The target, a GDSL esterase/lipase from a seed plant: MARHGEVEAVSLLRGALFSVTIGSNDFINNYLTPIFSVPERATTPPVAFISAMIAKYRQQLTRLYLLDARKIVVANVGPIGCIPYQRETNPSAGTACAEFPNRLARAFNRRLRALVDELSAALPGSRFVYADVYRIFSDIIANYGSHGNVKKLIGLLERL

The starting design, a 71-residue minibinder: GPEYVFFIVSDGKITPVRVTRKGDRLRFLFLDSPDGSKQLIFDVKKRRIVSYRLSEQDIFNLLIIIIAILE

Computed backbone of the complex, before any changes:
Amino acid sequence: MARHGEVEAVSLLRGALFSVTIGSNDFINNYLTPIFSVPERATTPPVAFISAMIAKYRQQLTRLYLLDARKIVVANVGPIGCIPYQRETNPSAGTACAEFPNRLARAFNRRLRALVDELSAALPGSRFVYADVYRIFSDIIANYGSHGNVKKLIGLLERL
Amino acid sequence: GPEYVFFIVSDGKITPVRVTRKGDRLRFLFLDSPDGSKQLIFDVKKRRIVSYRLSEQDIFNLLIIIIAILE
């Protein structure tokens, strides 16, 4: 009975899609806000932060695989310098996006793409899909501006 | 019957979402909602959202999945 339930759970998990999303809030709350709130105490280099985040997601993705996840979507980080709060805190911002947060996101995304390729090759039976949220949102912003991201994403889906 | 369940993984939280299809419509039901109120209906043929009762973040996470699947 317990063994039967375990076989059904494994079958369910291996057939199910897992979407791993790295939200803008992780970068904002864990790096950007701390370094801009207390500048004299912000000593973590961007490279060290990115390496720590990559190590975190390597562990999370590997754990999902060990829990019988096989179909895994990994969403990268969007252009977080374009959200309204980040634009409003830019010293000379008219409609321009803040460049440093976007540069940080792009650097992380390069490392994340490499991690996904590595795990896809190393984990038997896995099917990874890399979702380029940065590209998708950048296209939305270029066509519709930066307001109402959800409505603009819906508009993009309607054109697809 | 054939219902698909997928999992959204974010900030250490795993949220199961059940997908059922009827004709051209997909119903996404977030299973962390005890009253079943967190859901979205998507028309695959017209490629548009028919209705939803979700936060902006939940809609965003779901649409990212839809886009990734279509690619």

The site is largely hydrophobic. The binder's first strand pairs with target strand residues L17 and S19, while its helix lies against target V73, V133, F137 and L153. Every structure and binding outcome here comes from computation, not measurement.

## Step 1: R48→A

Binder R48 sits on the fifth strand, against target E158. Does alanine improve predicted binding?

No, it is neither better nor worse. A48 has no lasting target contact, so the arginine appears dispensable.

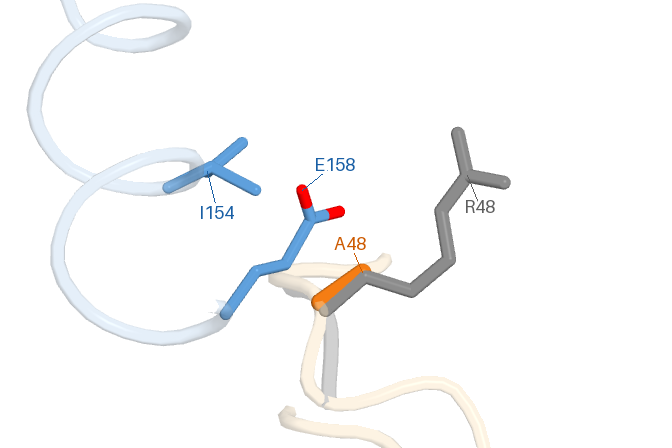
R48→A near target I154 and E158, with the old side chain gray, the new one orange and the target's residues blue. Each close-up shows one of several predicted models, with close polar atoms joined by dashes; a bond that most other predictions lack is treated as absent in the text.

## Step 2: R48→N and E56→F

Binder R48 meets target E158, and helix residue E56 meets target V150. Are these mutations tolerated?

Yes, with predicted affinity about unchanged. N48 lets go of the target, while F56 reaches target N149 as well as V150. Binder F60 loses target L153, which may offset the added contact. The starting design stays.

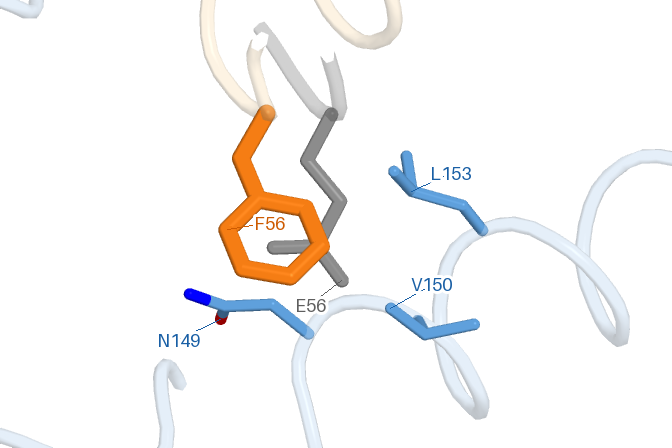
E56→F beside target N149, V150 and L153.

## Step 3: R48→N and I65→P

This time the change at R48 comes with one in the binder's helix, where I65 rests against target S19. Is complex formation favoured or disfavoured?

Strongly favoured in the prediction, and this becomes the current lead. P65 keeps S19, binder I64 gains target V73 and A131, and binder L63 gains target L156, though binder A68 and I69 lose contacts. Proline lacks a backbone NH and may reshape the helix to seat it better, but it is never tested alone.

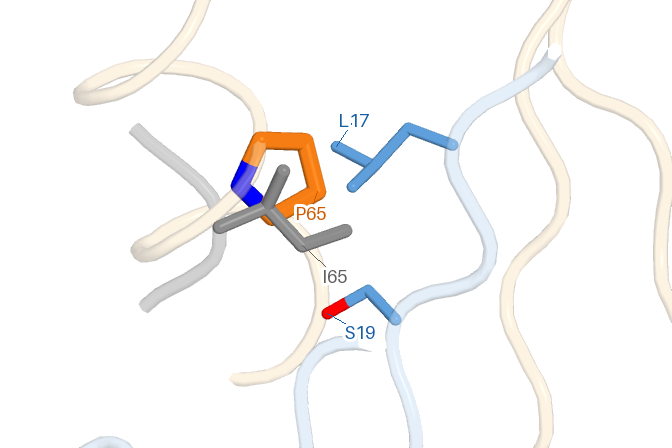
I65→P beside target L17 and S19.

## Step 4: I64→Y

Binder I64 now nestles against target V73 and A131. What should tyrosine do to the complex?

Formation is predicted to be strongly disfavoured. Y64 touches the same residues, while binder F42 loses target L157. A bulky ring with a hydroxyl probably fits poorly among these small nonpolar side chains.

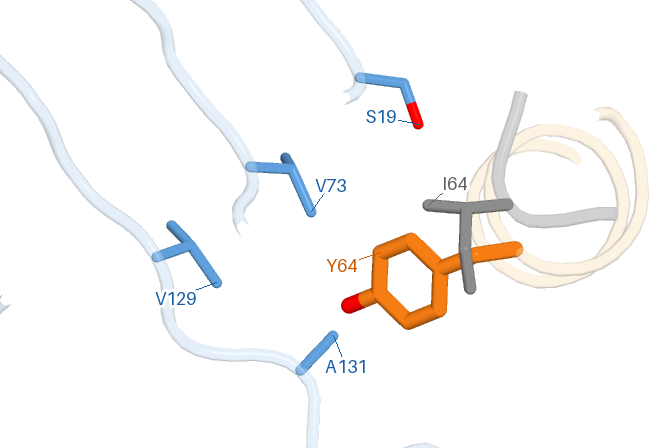
I64→Y among target S19, V73, V129 and A131.

## Step 5: G12→Y

G12, on the binder's second strand, only grazes target Q60. Is tyrosine an improvement?

No, predicted binding weakens. Y12 lies against target K56 and Q60, but binder L63 loses target L156. Glycine may permit a backbone shape that tyrosine strains.

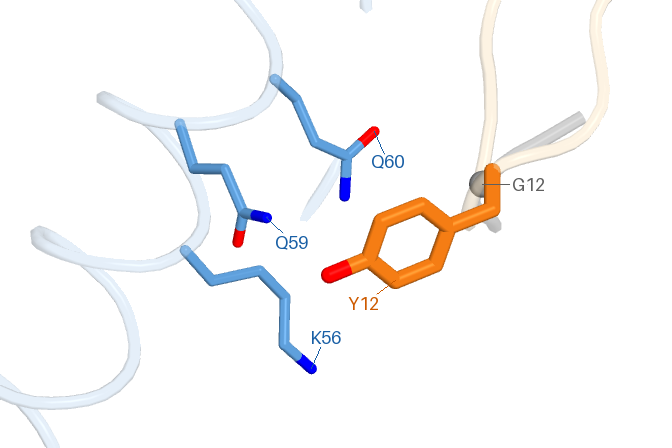
G12→Y near target K56, Q59 and Q60.

## Step 6: S10→D

Binder loop residue S10 brushes target T21. Can it become aspartate without losing affinity?

Yes, predicted affinity even improves, and the mutation joins the current lead. D10 still only brushes T21, but binder D11 gains a salt bridge to target K56, and the binder's G12 backbone hydrogen-bonds to target Q60. The benefit seems indirect, perhaps from a better-placed loop.

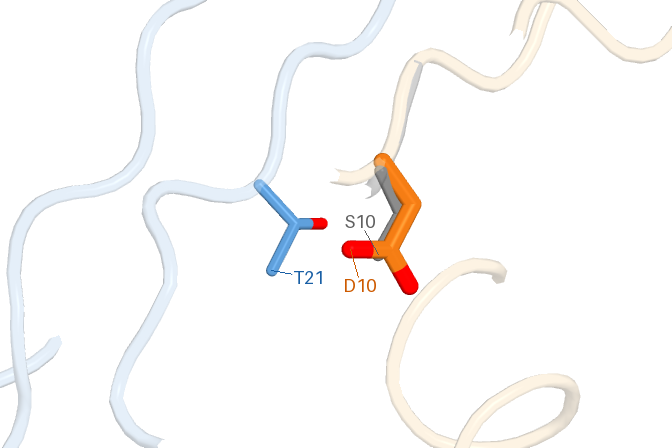
S10→D beside target T21.

## Step 7: F42→P and R47→K

On the binder's fourth strand, F42 skims target L157. On the fifth, R47 contacts target E158 and L160 and hydrogen-bonds to the L160 backbone. Does the pair favour the complex?

It is strongly disfavoured, and the prediction finds no reliable binding arrangement. Proline may disrupt the binder's sheet, and lysine offers fewer hydrogen bonds than arginine. Either could be responsible.

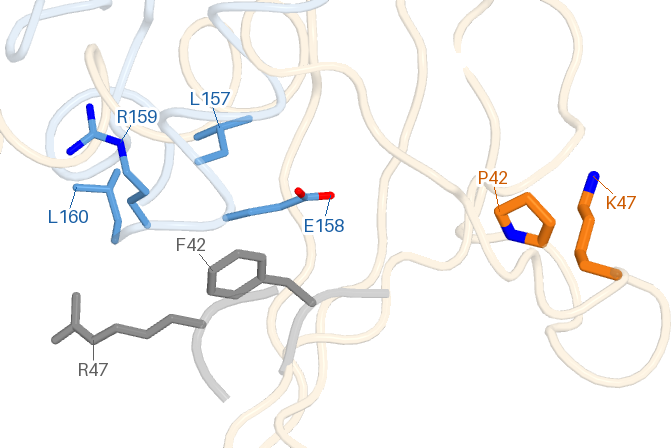
R47→K and F42→P laid onto the earlier design's pose, near target L157, E158 and L160.

## Step 8: I49→N and L63→N

Binder strand residue I49 touches target I154, and helix residue L63 touches target F137, L156 and L157. How will the complex fare with two asparagines?

Formation is predicted to suffer badly. N49 loses its contact, N63 keeps only L156, and the binder shifts. Polar amides are likely poor partners for this greasy surface, though their separate costs are unknown.

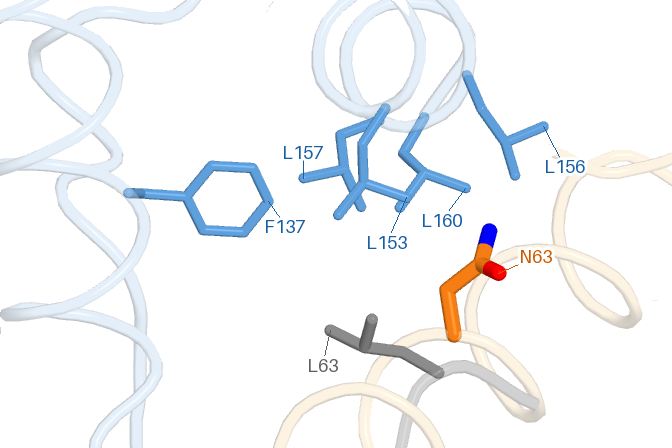
L63→N among target F137, L153, L156 and L157.

## Step 9: F7→L

Binder F7, on the first strand, sets its ring against target L13, A16 and F18, and its backbone pairs with target L17 and S19. Does leucine bind better?

No, the prediction is far worse, with no dependable placement of the binder. In this alignment of the strands, the patch probably needs a broad aromatic ring.

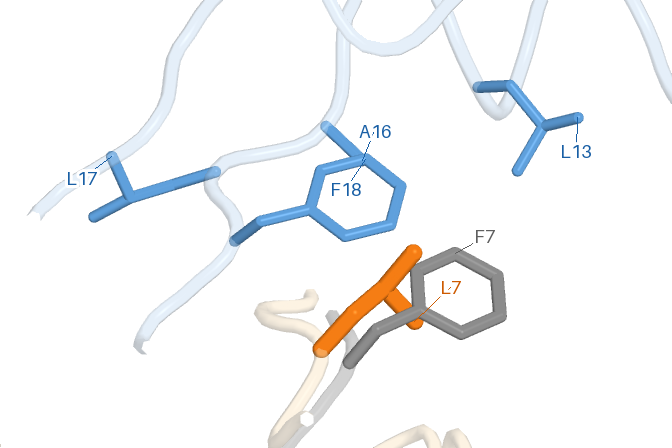
F7→L beside target L13, A16, L17 and F18.

## Step 10: F7→M and I14→V

Binder F7 covers that same patch, while I14, on the second strand, leans on target L64. Does affinity survive these mutations?

Some predicted affinity is lost. M7 preserves the backbone pairing and the F18 contact but misses L13 and A16, and V14 only grazes target F18 and L64. Both cover less hydrophobic surface, a plausible cause.

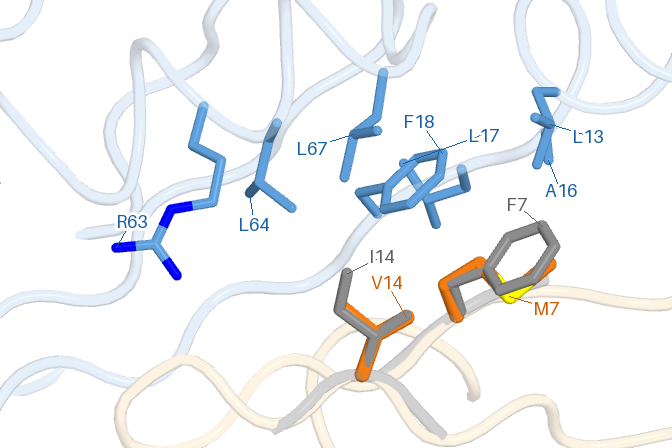
F7→M and I14→V near target L13, A16, F18 and L64.

## Step 11: D11→E

Binder loop residue D11 forms a salt bridge with target K56 but also sits near the like-charged target D26. Does glutamate help or hinder the complex?

Neither, by the prediction, so D11 stays. E11 keeps both the attraction and the repulsion. The hydrogen bond from binder G12 to target Q60 disappears, apparently at little cost.

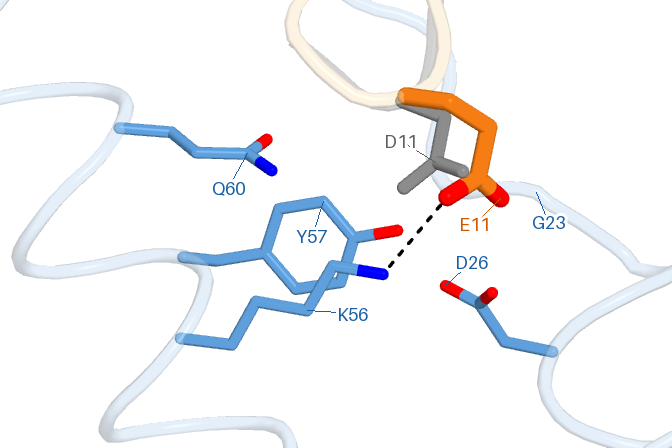
D11→E near target D26, K56 and Q60.

## Step 12: I14→F and I59→Q

Binder I14 touches target L64, while helix residue I59 has no regular partner on the target. What follows for the complex?

Formation is predicted to be strongly disfavoured. F14 keeps L64 and Q59 reaches target L156, but the binder moves, and its G12 and R47 lose hydrogen bonds to the target. The larger ring or the new polar group may unsettle the fit.

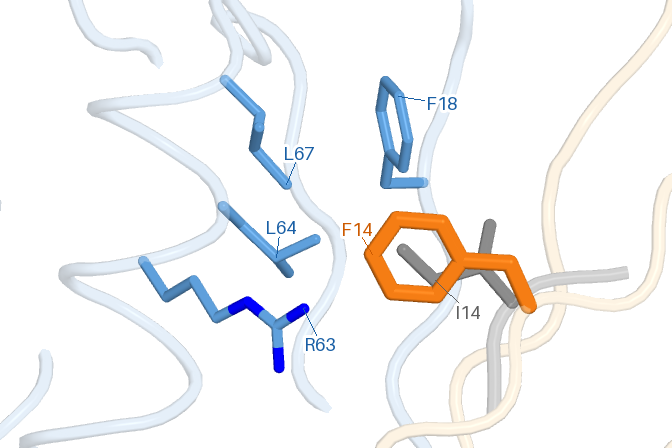
I14→F near target F18, R63, L64 and L67.

## Step 13: F7→I and I64→M

Binder F7 covers target L13, A16 and F18, and binder I64 meets target V73 and A131. Do these hydrophobic swaps improve binding?

No, they bring a large predicted regression. I7 retains the backbone pairing but, of those three residues, only F18. M64 moves to target A75, V133 and F137, and binder V9 and I14 both lose target L64. The uncovered patch is again a suspect, though methionine may contribute.

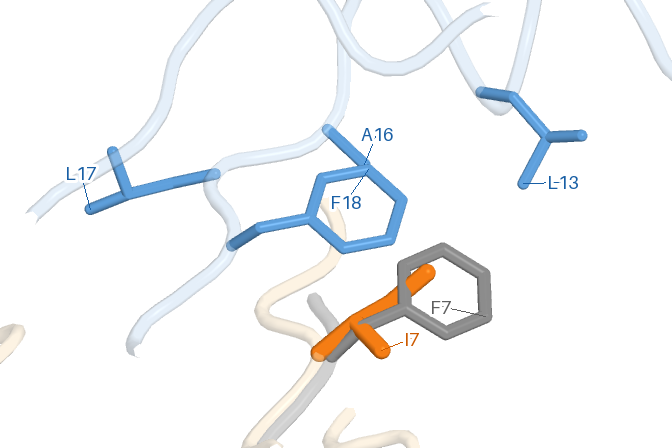
F7→I beside target L13, A16, L17 and F18.

## Step 14: F7→L and V9→D

Binder F7 holds the L13 patch. Further along the strand, V9 touches target V20 and L64 and pairs with the backbone of target S19 and T21. Can the design tolerate replacing both?

Yes, predicted affinity even rises, making this the current lead. L7 and D9 hardly touch the target, because the strand slides by one residue. Binder F6 takes over F7's contacts, I8 takes over V9's, and Y4 adds backbone pairing with target L17 and a contact with L12. Binder D11 gives up its salt bridge.

F7→L alone was far worse, so V9→D makes the difference in this background. Aspartate would be costly to bury against V20 and L64, which may push the strand into its new register.

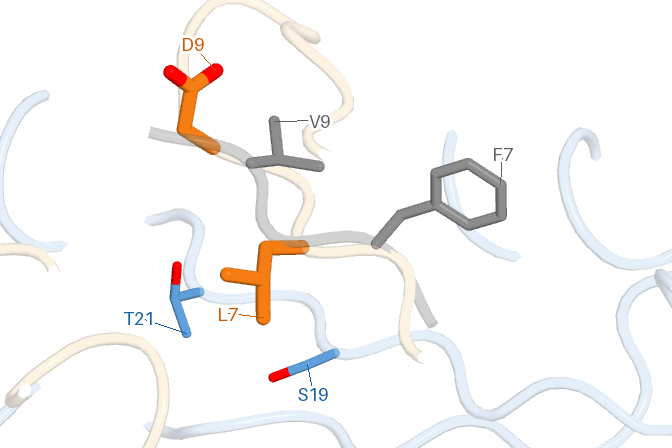
V9→D and F7→L near target S19 and T21, with the old binder laid onto the new pose.

## Step 15: V44→T

Binder V44 lies in a loop with no consistent target contact. Does threonine favour the complex?

Predicted formation is essentially unaffected, so V44 stays. T44 is similar in size and also stays clear of the target. New contacts from binder F60 and I67 to target L153 and L160 bring no evident benefit.

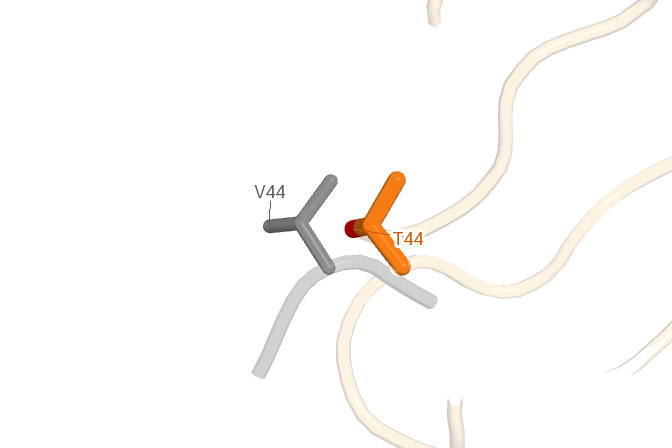
V44→T, with no target residue close enough to draw.

## Step 16: L7→Q and I64→N

Binder L7 now just brushes target S19, while binder I64 sits against target V73, A75 and V133. What is the outlook for the complex?

Formation is predicted to be disfavoured. Q7 remains peripheral, N64 trades its partners for target A131, and binder A68 and I69 lose target V73 and L17. An amide in this nonpolar spot is the likelier cause, though it is not tested alone.

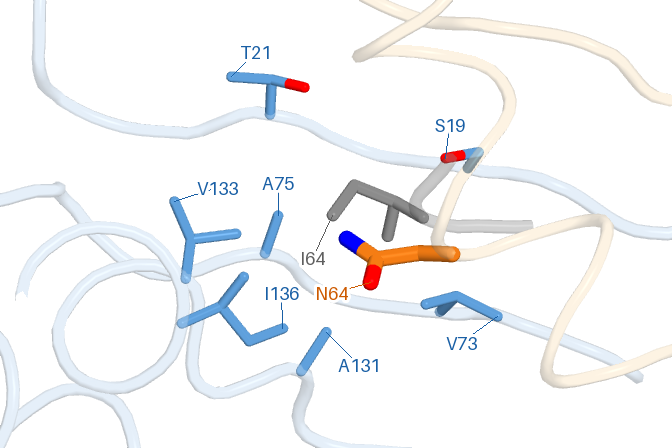
I64→N among target V73, A75, A131 and V133.

## What this target wants

The best design comes from step 14 and carries F7→L, V9→D, S10→D, R48→N and I65→P. It is predicted to bind far better than the start, with a confidently modelled interface.

Its sequence: GPEYVFLIDDDGKITPVRVTRKGDRLRFLFLDSPDGSKQLIFDVKKRNIVSYRLSEQDIFNLLIPIIAILE

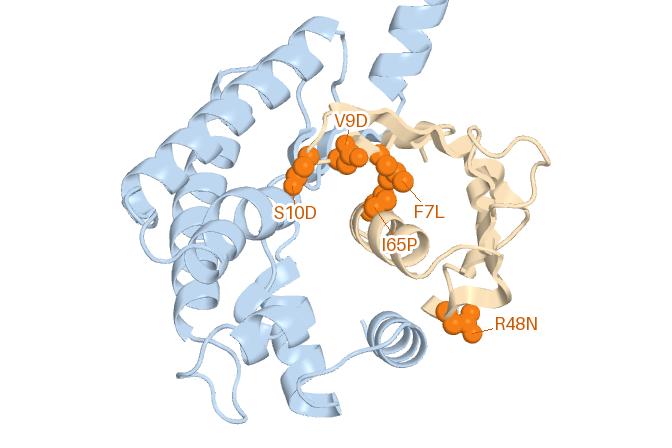
The final complex, with the target pale blue, the binder pale orange and side chains that differ from the start as orange spheres.

The predictions favour a binder strand paired with target L17, S19 and T21. It should place an aromatic ring over target L13, A16 and F18, and an aliphatic side chain against V20 and L64. Binder F6 and I8 fill those roles, flanked by Y4 against target L12 and by D10, which hydrogen-bonds to the backbone of target G23, N25 and D26.

On the binder's helix, the predictions favour nonpolar contacts: F60 against target F137, I64 against V73, A75 and V133, P65 against S19, and A68 and I69 against V73 and L17.

They argue against leaving the L13 patch without a ring, replacing binder I64 or putting tyrosine at binder position 12. Designs with polar residues on the hydrophobic face or proline at binder position 42 also fare poorly, although those mutations come in pairs. Above all, a position's needs depend on the strand's register: F7 becomes expendable once F6 takes its place.